Shaping a nanobody against an ABM domain-containing protein

A glycine lies exposed on one helix of the target, an ABM domain-containing protein from Alphaproteobacteria. Having no side chain, it leaves the helix backbone open to an approaching binder, here a nanobody. All structures and binding changes described below are predictions of a computational model, not observations.

Target sequence: MARVQSIARFKIHPGKTEEFKRLSANCMALAKANDTGTIRYDIFMNDDETEALVYEEFESSEAALIHFGNMGENAAAIFNIVDMEGETWGEPTGEHRKSLEEHGVKGLKPFMRFSE

Starting nanobody: QVQLVESGGGLAKPGGSLRLSCVATGTTSIILNMGWYRQAPGKDRELVAEIKIGGKAKYADSVKGRFTISRDDAKNAVYLQMSDLKSEDTAVYYCNIFVMGSIGGKLGFLFYWGQGTRVTVSS

This is the structural model for those sequences.
């Protein structure tokens, strides 16, 4: 399996925290109902709720793209109310890999693993 | 610039068939979802069918069993085969795509809409 992991770090625009929470809950519900191949999808916030970190792990690039498609308008709306930086590692492939490179999402390749 | 080129609309008789086509041009973004919406006069726009990256399709209850959506990722195209047409299917049909790619130089998500193609079902 060519697993893919990613982090998205969001700086939430002033006054938009409650909207961010609502949209994130919608995304989580959609992911739980519709995703295929999502291993982990965790959202963390700092204490004053001005920043969030989203950790994602997928079985493949295809699973990641399915996840993003399932988010739909909620993902589009979130990206309008945050500043985002992201990193992806593991083994992204195909169009997913090319898109990450084109948009400055830092790609990190496997070097050493504790487990095989 | 992203353009959605729709074709295949027109006049049909009840019980007839039409095939709508939509081709996306001018984008290097990943097309996550493709679909068809319709709007009849005086009504809200409604989903007719959507097909996700990976091939899973969703249909409005009113068209299940009569309409089939498909996509051709090599051509960036989405199709709607409409069979057993009814007067209630009369509407403007809009192609829609949901993409992941560069929005203002940053990674983002955006919907694009076609200009619409009219389908009229009458005797």
């Amino acid at each position: 399996m060519a697993r893919v992991q990613s982090i998205a770090r969001f700086k939430i625009h002033p006054g938009k925290t409650e909207e961010f929470k609502r949209l994130s809950a919608n995304c989580m519900a959609l992911a739980k109902a519709n995703d295929t191949g999502t291993i982990r999808y965790d959202i963390f916030m700092n204490d004053d709720e001005t920043e969030a970190l989203v950790y994602e792990e997928f079985e493949s690039s295809e699973a990641a793209l399915i996840h993003f498609g399932n988010m739909g308008e909620n993902a589009a709306a979130i990206f309008n109310i945050v500043d985002m930086e992201g990193e992806t590692w593991g083994e992204p492939t195909g169009e997913h890999r090319k898109s990450l490179e084109e948009h400055g999402v830092k790609g990190l390749k496997p070097f050493m693993r504790f487990s095989e | 610039q992203v353009q959605l080129v729709e074709s295949g609309g027109g006049l049909a008789k009840p019980g007839g068939s039409l095939r709508l086509s939509c081709v996306a041009t001018g984008t290097t973004s990943i097309i996550l979802n493709m679909g068809w919406y319709r709007q009849a006069p005086g009504k809200d726009r409604e989903l007719v069918a959507e097909i996700k990256i990976g091939g899973k399709a969703k249909y409005a209850d009113s068209v299940k069993g009569r309409f089939t959506i498909s996509r051709d990722d090599a051509k960036n195209a989405v199709y709607l085969q409409m069979s057993d047409l009814k007067s209630e299917d009369t509407a403007v049909y809009y192609c829609n795509i949901f993409v992941m790619g560069s929005i203002g130089g940053k990674l983002g998500f955006l919907f694009y809409w076609g200009q619409g193609t009219r389908v009229t079902v009458s005797s």

Residues are numbered sequentially along each chain, without an antibody scheme. The glycine is target G69. In CDR1 of the nanobody, N33 hydrogen-bonds to its backbone, with I30 and L32 packed nearby. CDR2 meets target L65, I66 and N70, while CDR3 spreads from target F68 and G72 across to F79, M84 and H103. Each round mutates the baseline, the best design so far, and is compared with it.

Round 1 makes L107Y in CDR3, where the leucine rests on target M84 and H103. Predicted binding is essentially unchanged, and the baseline stays. The tyrosine touches the same two residues, and binder M100 picks up target L65. The ring appears to fit, but its hydroxyl has no partner on the target in this pose.

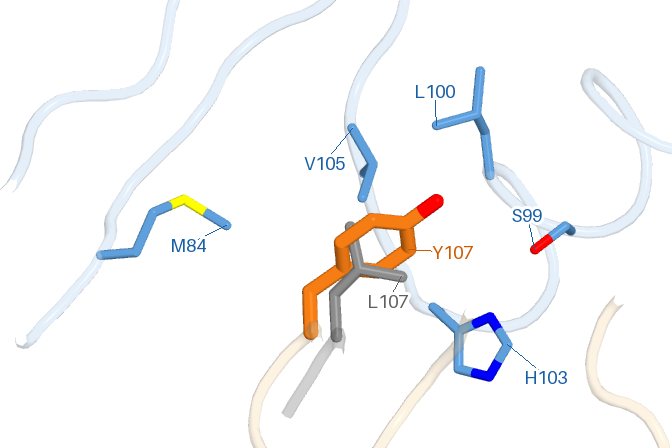
L107Y near target M84 and H103, with the old side chain in gray, the new one in orange and target residues in blue. In every panel, a dashed line is a polar contact in that particular model; only those that persist from model to model count as bonds in the text.

Round 2 combines N33L/L107I. The asparagine bonds to the backbone of target G69, and the leucine lies against target M84 and H103. The variant is predicted to bind far worse and is dropped. L33 still touches G69 but has no polar group to bond with, while I107 keeps only H103. Either loss could be responsible.

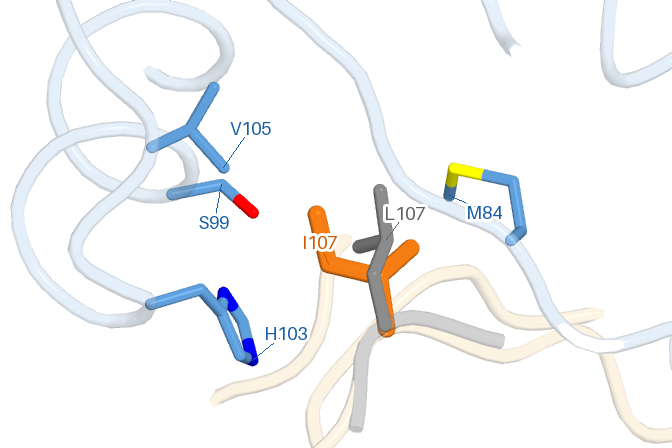
L107I, shown with target M84, S99, H103 and V105.

In round 3, F98V/G101D/G108N alters CDR3. F98 covers target G69 and G72, and the two binder glycines graze target H103 and F79, respectively. Predicted binding is greatly reduced, and the model cannot place the nanobody reliably. Valine may be too short to cover a glycine-rich surface, or the loop may miss the flexibility of its own glycines.

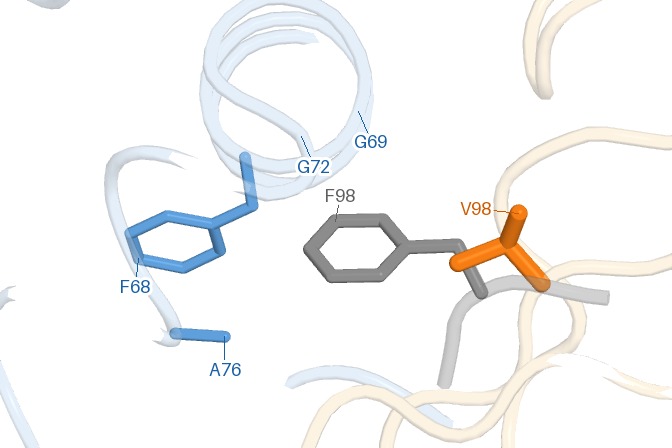
F98V, shown with target F68, G69, G72 and A76.

Round 4 tests G108Y alone, at the glycine that skims target F79. By the score, the variant is about level with the baseline, which is retained. The tyrosine also makes only glancing contact with F79, though binder L107 now packs there. Position 108 seems to have room for a large side chain, without rewarding bulk as such.

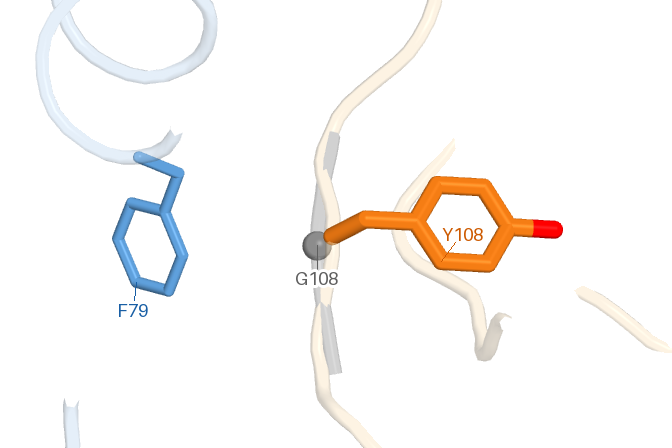
G108Y beside target F79.

Round 5 introduces S102A. This binder serine lies against target H103 and bonds to it through its backbone. Predicted binding hardly moves, so the serine stays. Alanine preserves both contacts, as expected when the bond belongs to the main chain, and the hydroxyl appears dispensable at this stage.

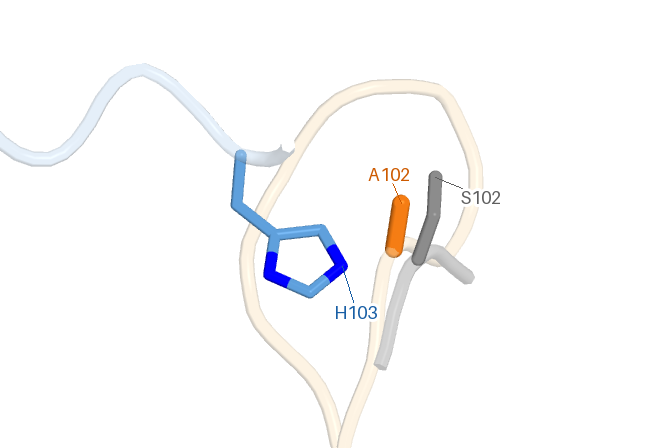
S102A beside target H103.

Round 6 brings together N33Y/I53S/F109Y. N33 bonds to target G69, I53 sits on target L65 and I66, and F109 nestles among target F68, A75, A76 and F79. The design is far inferior by the score and is set aside, with no trustworthy pose. Plausible costs include a lost hydrogen bond, lost nonpolar surface and a hydroxyl pushed into a hydrophobic patch, but they cannot be separated.

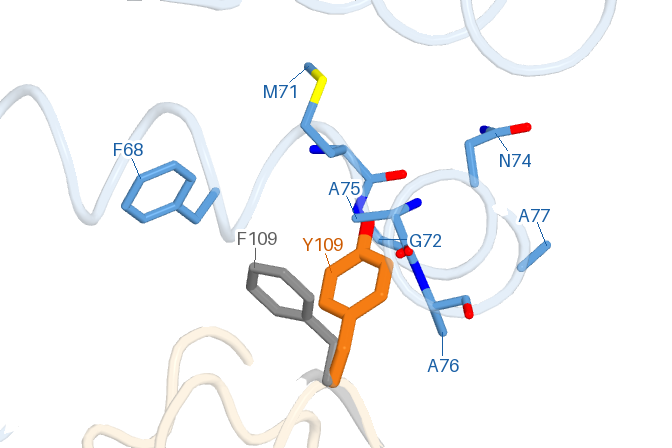
F109Y laid onto the earlier design's pose, with target residues including F68, G72, A75 and A76.

Round 7 makes K52Y/G108Q. The CDR2 lysine hydrogen-bonds to target N70, and the glycine lies at the fringe of target F79. Predicted binding is improved, and the pair enters the baseline. Y52 packs against G69, while Q108 packs against F79 and bonds to its backbone. Nearby, binder L107 gains F79, binder M100 shifts from target F68 to L100, and binder S102 exchanges its backbone bond to H103 for another hydrogen bond to that residue. I30 loses target E95. A flat ring plausibly suits the bare glycine surface and a long amide can reach exposed backbone, although neither mutation is tested alone.

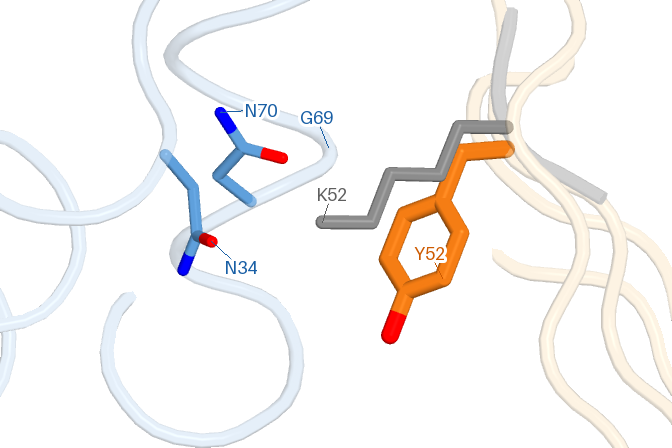
K52Y, shown with target N34, G69 and N70.

Round 8 applies I30E/F111L. In this baseline I30 touches target L65 and S99, and F111 leans on target E73. The variant is predicted to bind worse and is not kept. E30 retains only L65, L111 scarcely reaches E73, and Q108 loses both its contacts with F79. A carboxylate near the leucine and the acidic target E95 is probably unwelcome, and the smaller residue at 111 may also contribute.

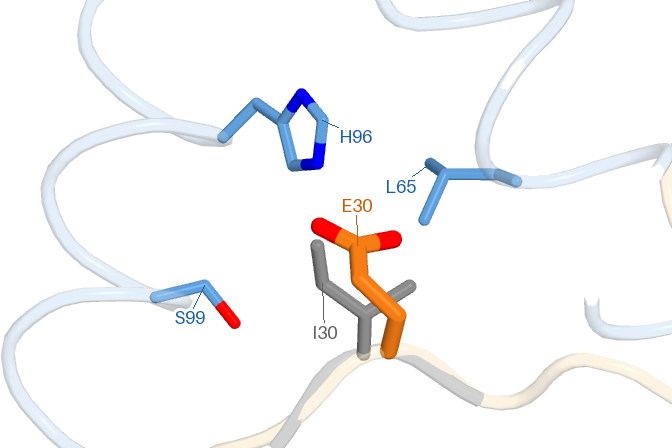
I30E, shown with target L65, H96 and S99.

Round 9 changes a CDR1 threonine that has no steady contact with the target, through T28N. Predicted binding is about the same, and the baseline stands. The asparagine makes no lasting contact either, as befits an exchange of small polar residues outside the interface.

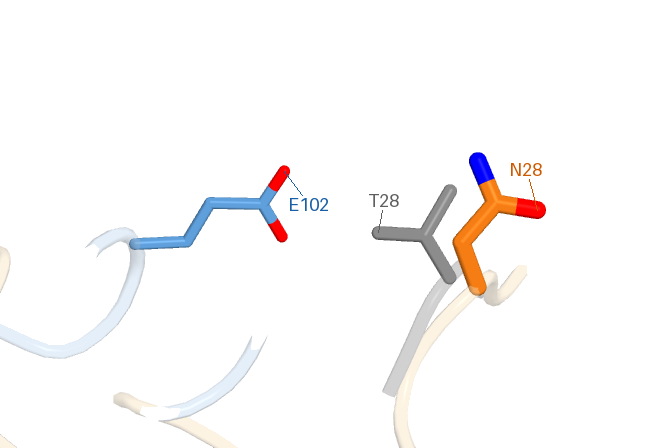
T28N, shown with target E102.

Round 10 combines T28N/L107Y/L110A. T28 and L110 have no regular target partners, while L107 packs against target F79, M84 and H103 and shares a backbone-to-backbone bond with H103. This design is superior by the score, and all three mutations are carried forward. Y107 now hydrogen-bonds to target S99 and packs against S99, L100 and H103. N28 just brushes target E102, and A110 stays clear. Binder M100 returns from target L100 to F68, and Q108 gives up its hydrogen bond.

Unlike in round 1, the tyrosine has found a polar partner, which may explain the gain. Yet T28N and L107Y were each neutral alone, the latter on an older baseline, and L110A is never isolated. The credit belongs to the combination.

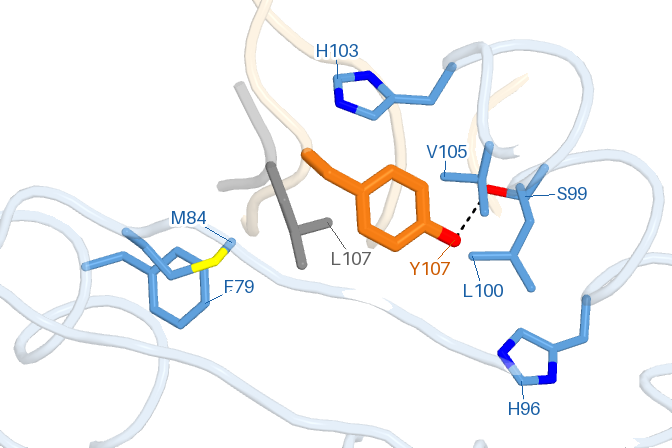
L107Y, shown with target residues including F79, M84, S99, L100 and H103.

In round 11, N33Y/Y107N replaces the residues that bond to target G69 and S99, respectively. Predicted binding falls steeply, no dependable pose emerges, and the baseline is kept. Tyrosine is probably too long to reproduce the close backbone bond at 33, and asparagine too short to span the surface that Y107 covers.

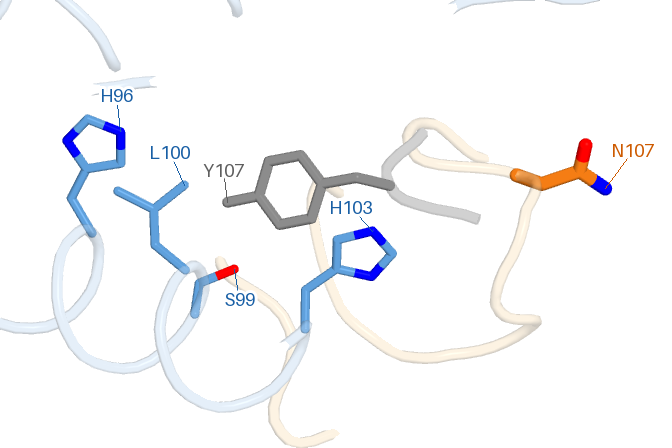
Y107N laid onto the earlier design's pose, with target H96, S99, L100 and H103.

Round 12 pairs L32I/S102D. The leucine contacts target L65, F68 and G69, and the serine bonds to and lies against target H103. The result is far inferior by the score and is discarded. I32 holds only F68, D102 barely reaches H103, and a bond that the baseline makes between binder K56 and target N34 disappears. Branching closer to the backbone may spoil the fit at 32. Since alanine was tolerated at 102 earlier, any harm there may come from the aspartate's charge or size.

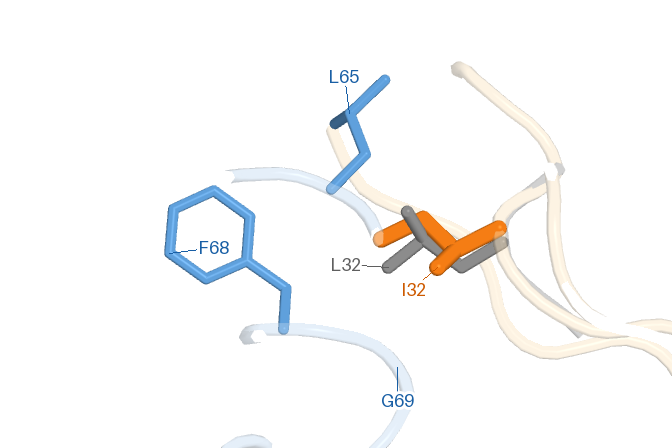
L32I, shown with target L65, F68 and G69.

Round 13 makes I30V/F98G, where I30 touches target L65, E95 and S99 and F98 covers target G72. The variant is predicted to bind much worse, its placement is uncertain, and it is dropped. Removing a whole ring seems a greater disturbance than trimming one carbon from isoleucine, but the round does not distinguish them.

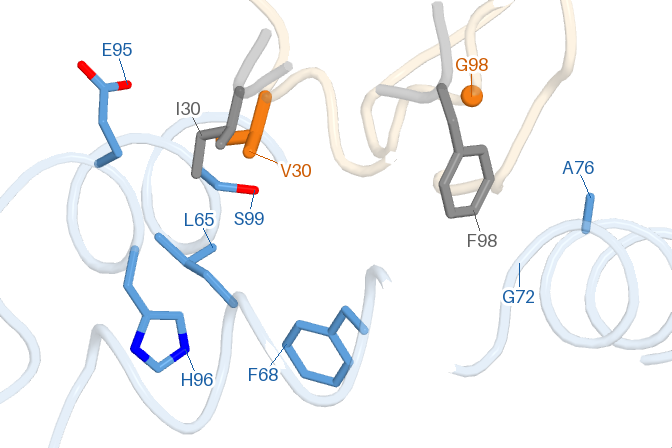
I30V and F98G, shown with target residues including L65, G72, E95 and S99.

Round 14 tries I30L/Y107W/F109H. I30 bridges target L65, E95 and S99, Y107 engages target S99, L100 and H103, and F109 occupies the patch between target F68 and F79. Predicted binding is sharply reduced, with no reliable pose, so the baseline remains. Each exchange looks conservative, yet leucine alters the branching, tryptophan lacks the hydroxyl, and histidine puts polar atoms among nonpolar side chains. Any of these could matter.

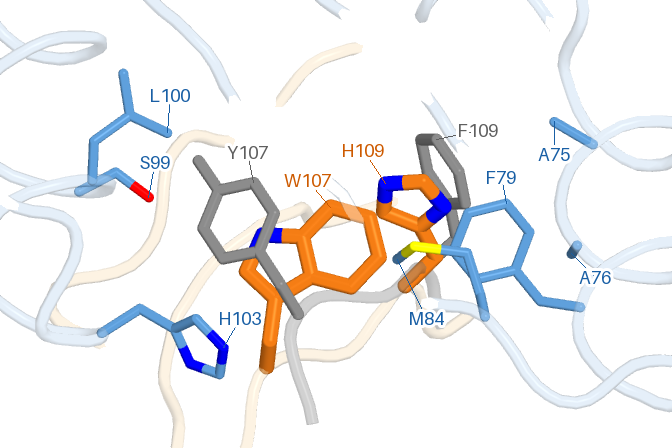
Y107W and F109H laid onto the earlier design's pose, with target residues including A75, A76, F79, S99 and H103.

Round 15 restores two starting residues with Y52K/Y107L. Y52 currently rests on target G69 and N70, and Y107 on target S99, L100 and H103. The variant is predicted to bind far worse, and both tyrosines are retained. K52 regains its bond to N70, L107 moves to F79 and M84, and binder F98 picks up G69. However, binder K56, S102 and Q108 lose their respective links to target N34, H103 and F79. At least one tyrosine appears to matter here, perhaps by supporting neighboring contacts.

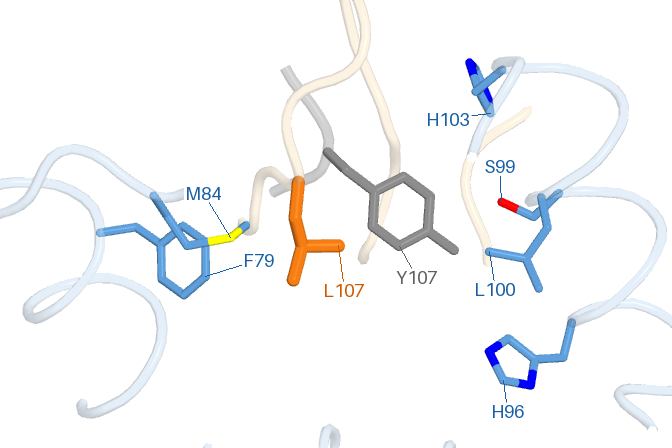
Y107L, shown with target residues including F79, M84, S99 and H103.

Round 16 introduces I30Y/N33F/F98M, at residues that meet target L65, E95 and S99, bond to target G69, and cover target G72, respectively. By the score it is greatly inferior, and it is not adopted. The model settles on no clear pose. Two new rings may crowd CDR1, phenylalanine cannot make the bond at 33, and methionine lacks the flat face of F98.

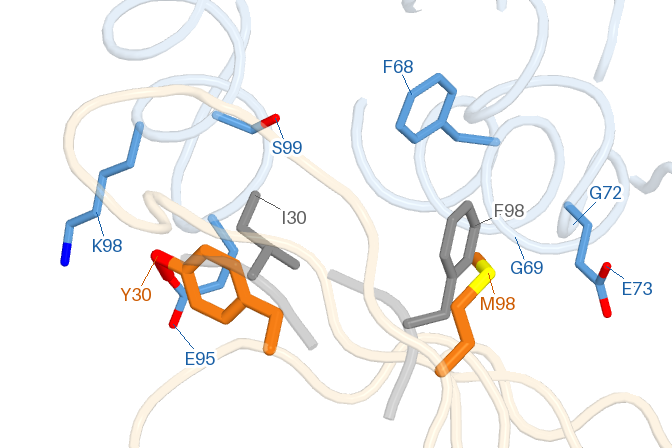
I30Y and F98M, shown with target residues including G69, G72, E95 and S99.

Round 17 makes S102R/Y107H/F109M. S102 bonds to target H103, Y107 bonds to target S99, and F109 contacts target F68, A75, A76 and F79. Predicted binding drops far below the baseline, which stays. R102 touches H103 without bonding, H107 packs only against M84, and M109 loses A76. Binder F98 gains G69, but the K56 bond to N34 and the Q108 contact with F79 vanish. The cost is probably spread over several of these losses.

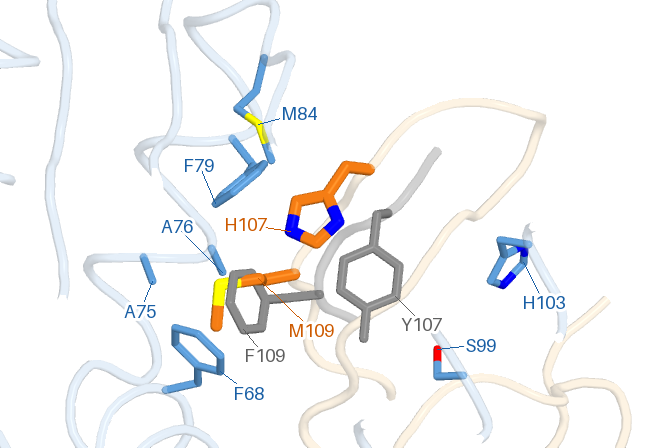
F109M and Y107H, shown with target residues including F68, A75, A76, F79, M84 and S99.

Round 18 makes A57T in CDR2, at an alanine with no steady target contact. The variant is predicted to bind better and becomes the baseline. The threonine does not engage the target either, so contacts do not explain the gain. Its branched side chain might steady the segment carrying binder K56, but that is conjecture.

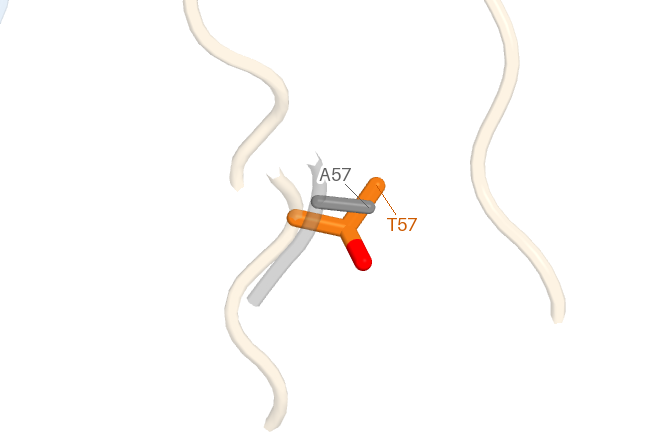
A57T, with no target residue close enough to be drawn.

The best design overall carries T28N/K52Y/A57T/L107Y/G108Q/L110A. It is predicted to bind far better than the starting nanobody, and its interface is modelled with confidence.

Final nanobody: QVQLVESGGGLAKPGGSLRLSCVATGTNSIILNMGWYRQAPGKDRELVAEIYIGGKTKYADSVKGRFTISRDDAKNAVYLQMSDLKSEDTAVYYCNIFVMGSIGGKYQFAFYWGQGTRVTVSS

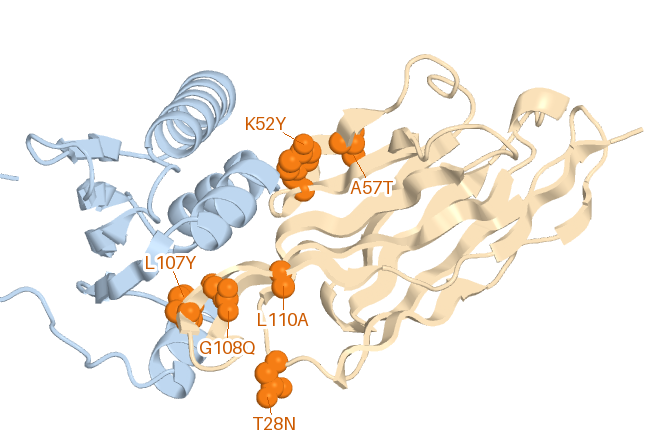
The whole final complex, with the target in pale blue, the binder in pale orange and side chains that differ from the start as orange spheres.

For this target, the predictions favor close, largely nonpolar packing along its helices, with a few well-placed hydrogen bonds. Around target L65, F68 and G69, that means aliphatic side chains at binder I30, L32 and I53, methionine at 100, and the short amide of N33 on the exposed backbone. Binder Y52 and F98 lay flat rings over target G69 and G72, while F109 fills the hydrophobic patch of target F68, A75, A76 and F79 and F111 covers E73 and A76.

The rest of the site favors polar groups with the appropriate reach: binder Y107 to target S99, K56 to target N34, and a small uncharged residue at 102 beside target H103. Binder Q108 packs against target F79, and threonine is preferred to alanine at binder 57.

The changes to avoid are those that remove the amide at 33, shrink the ring at 98, make 109 more polar, or put charge at 30 or 102. These warnings all come from combined mutations, so they are less certain position by position. Context matters too, since the tyrosine at 107 brings no predicted gain in the starting design and finds its hydrogen bond only after other residues have changed.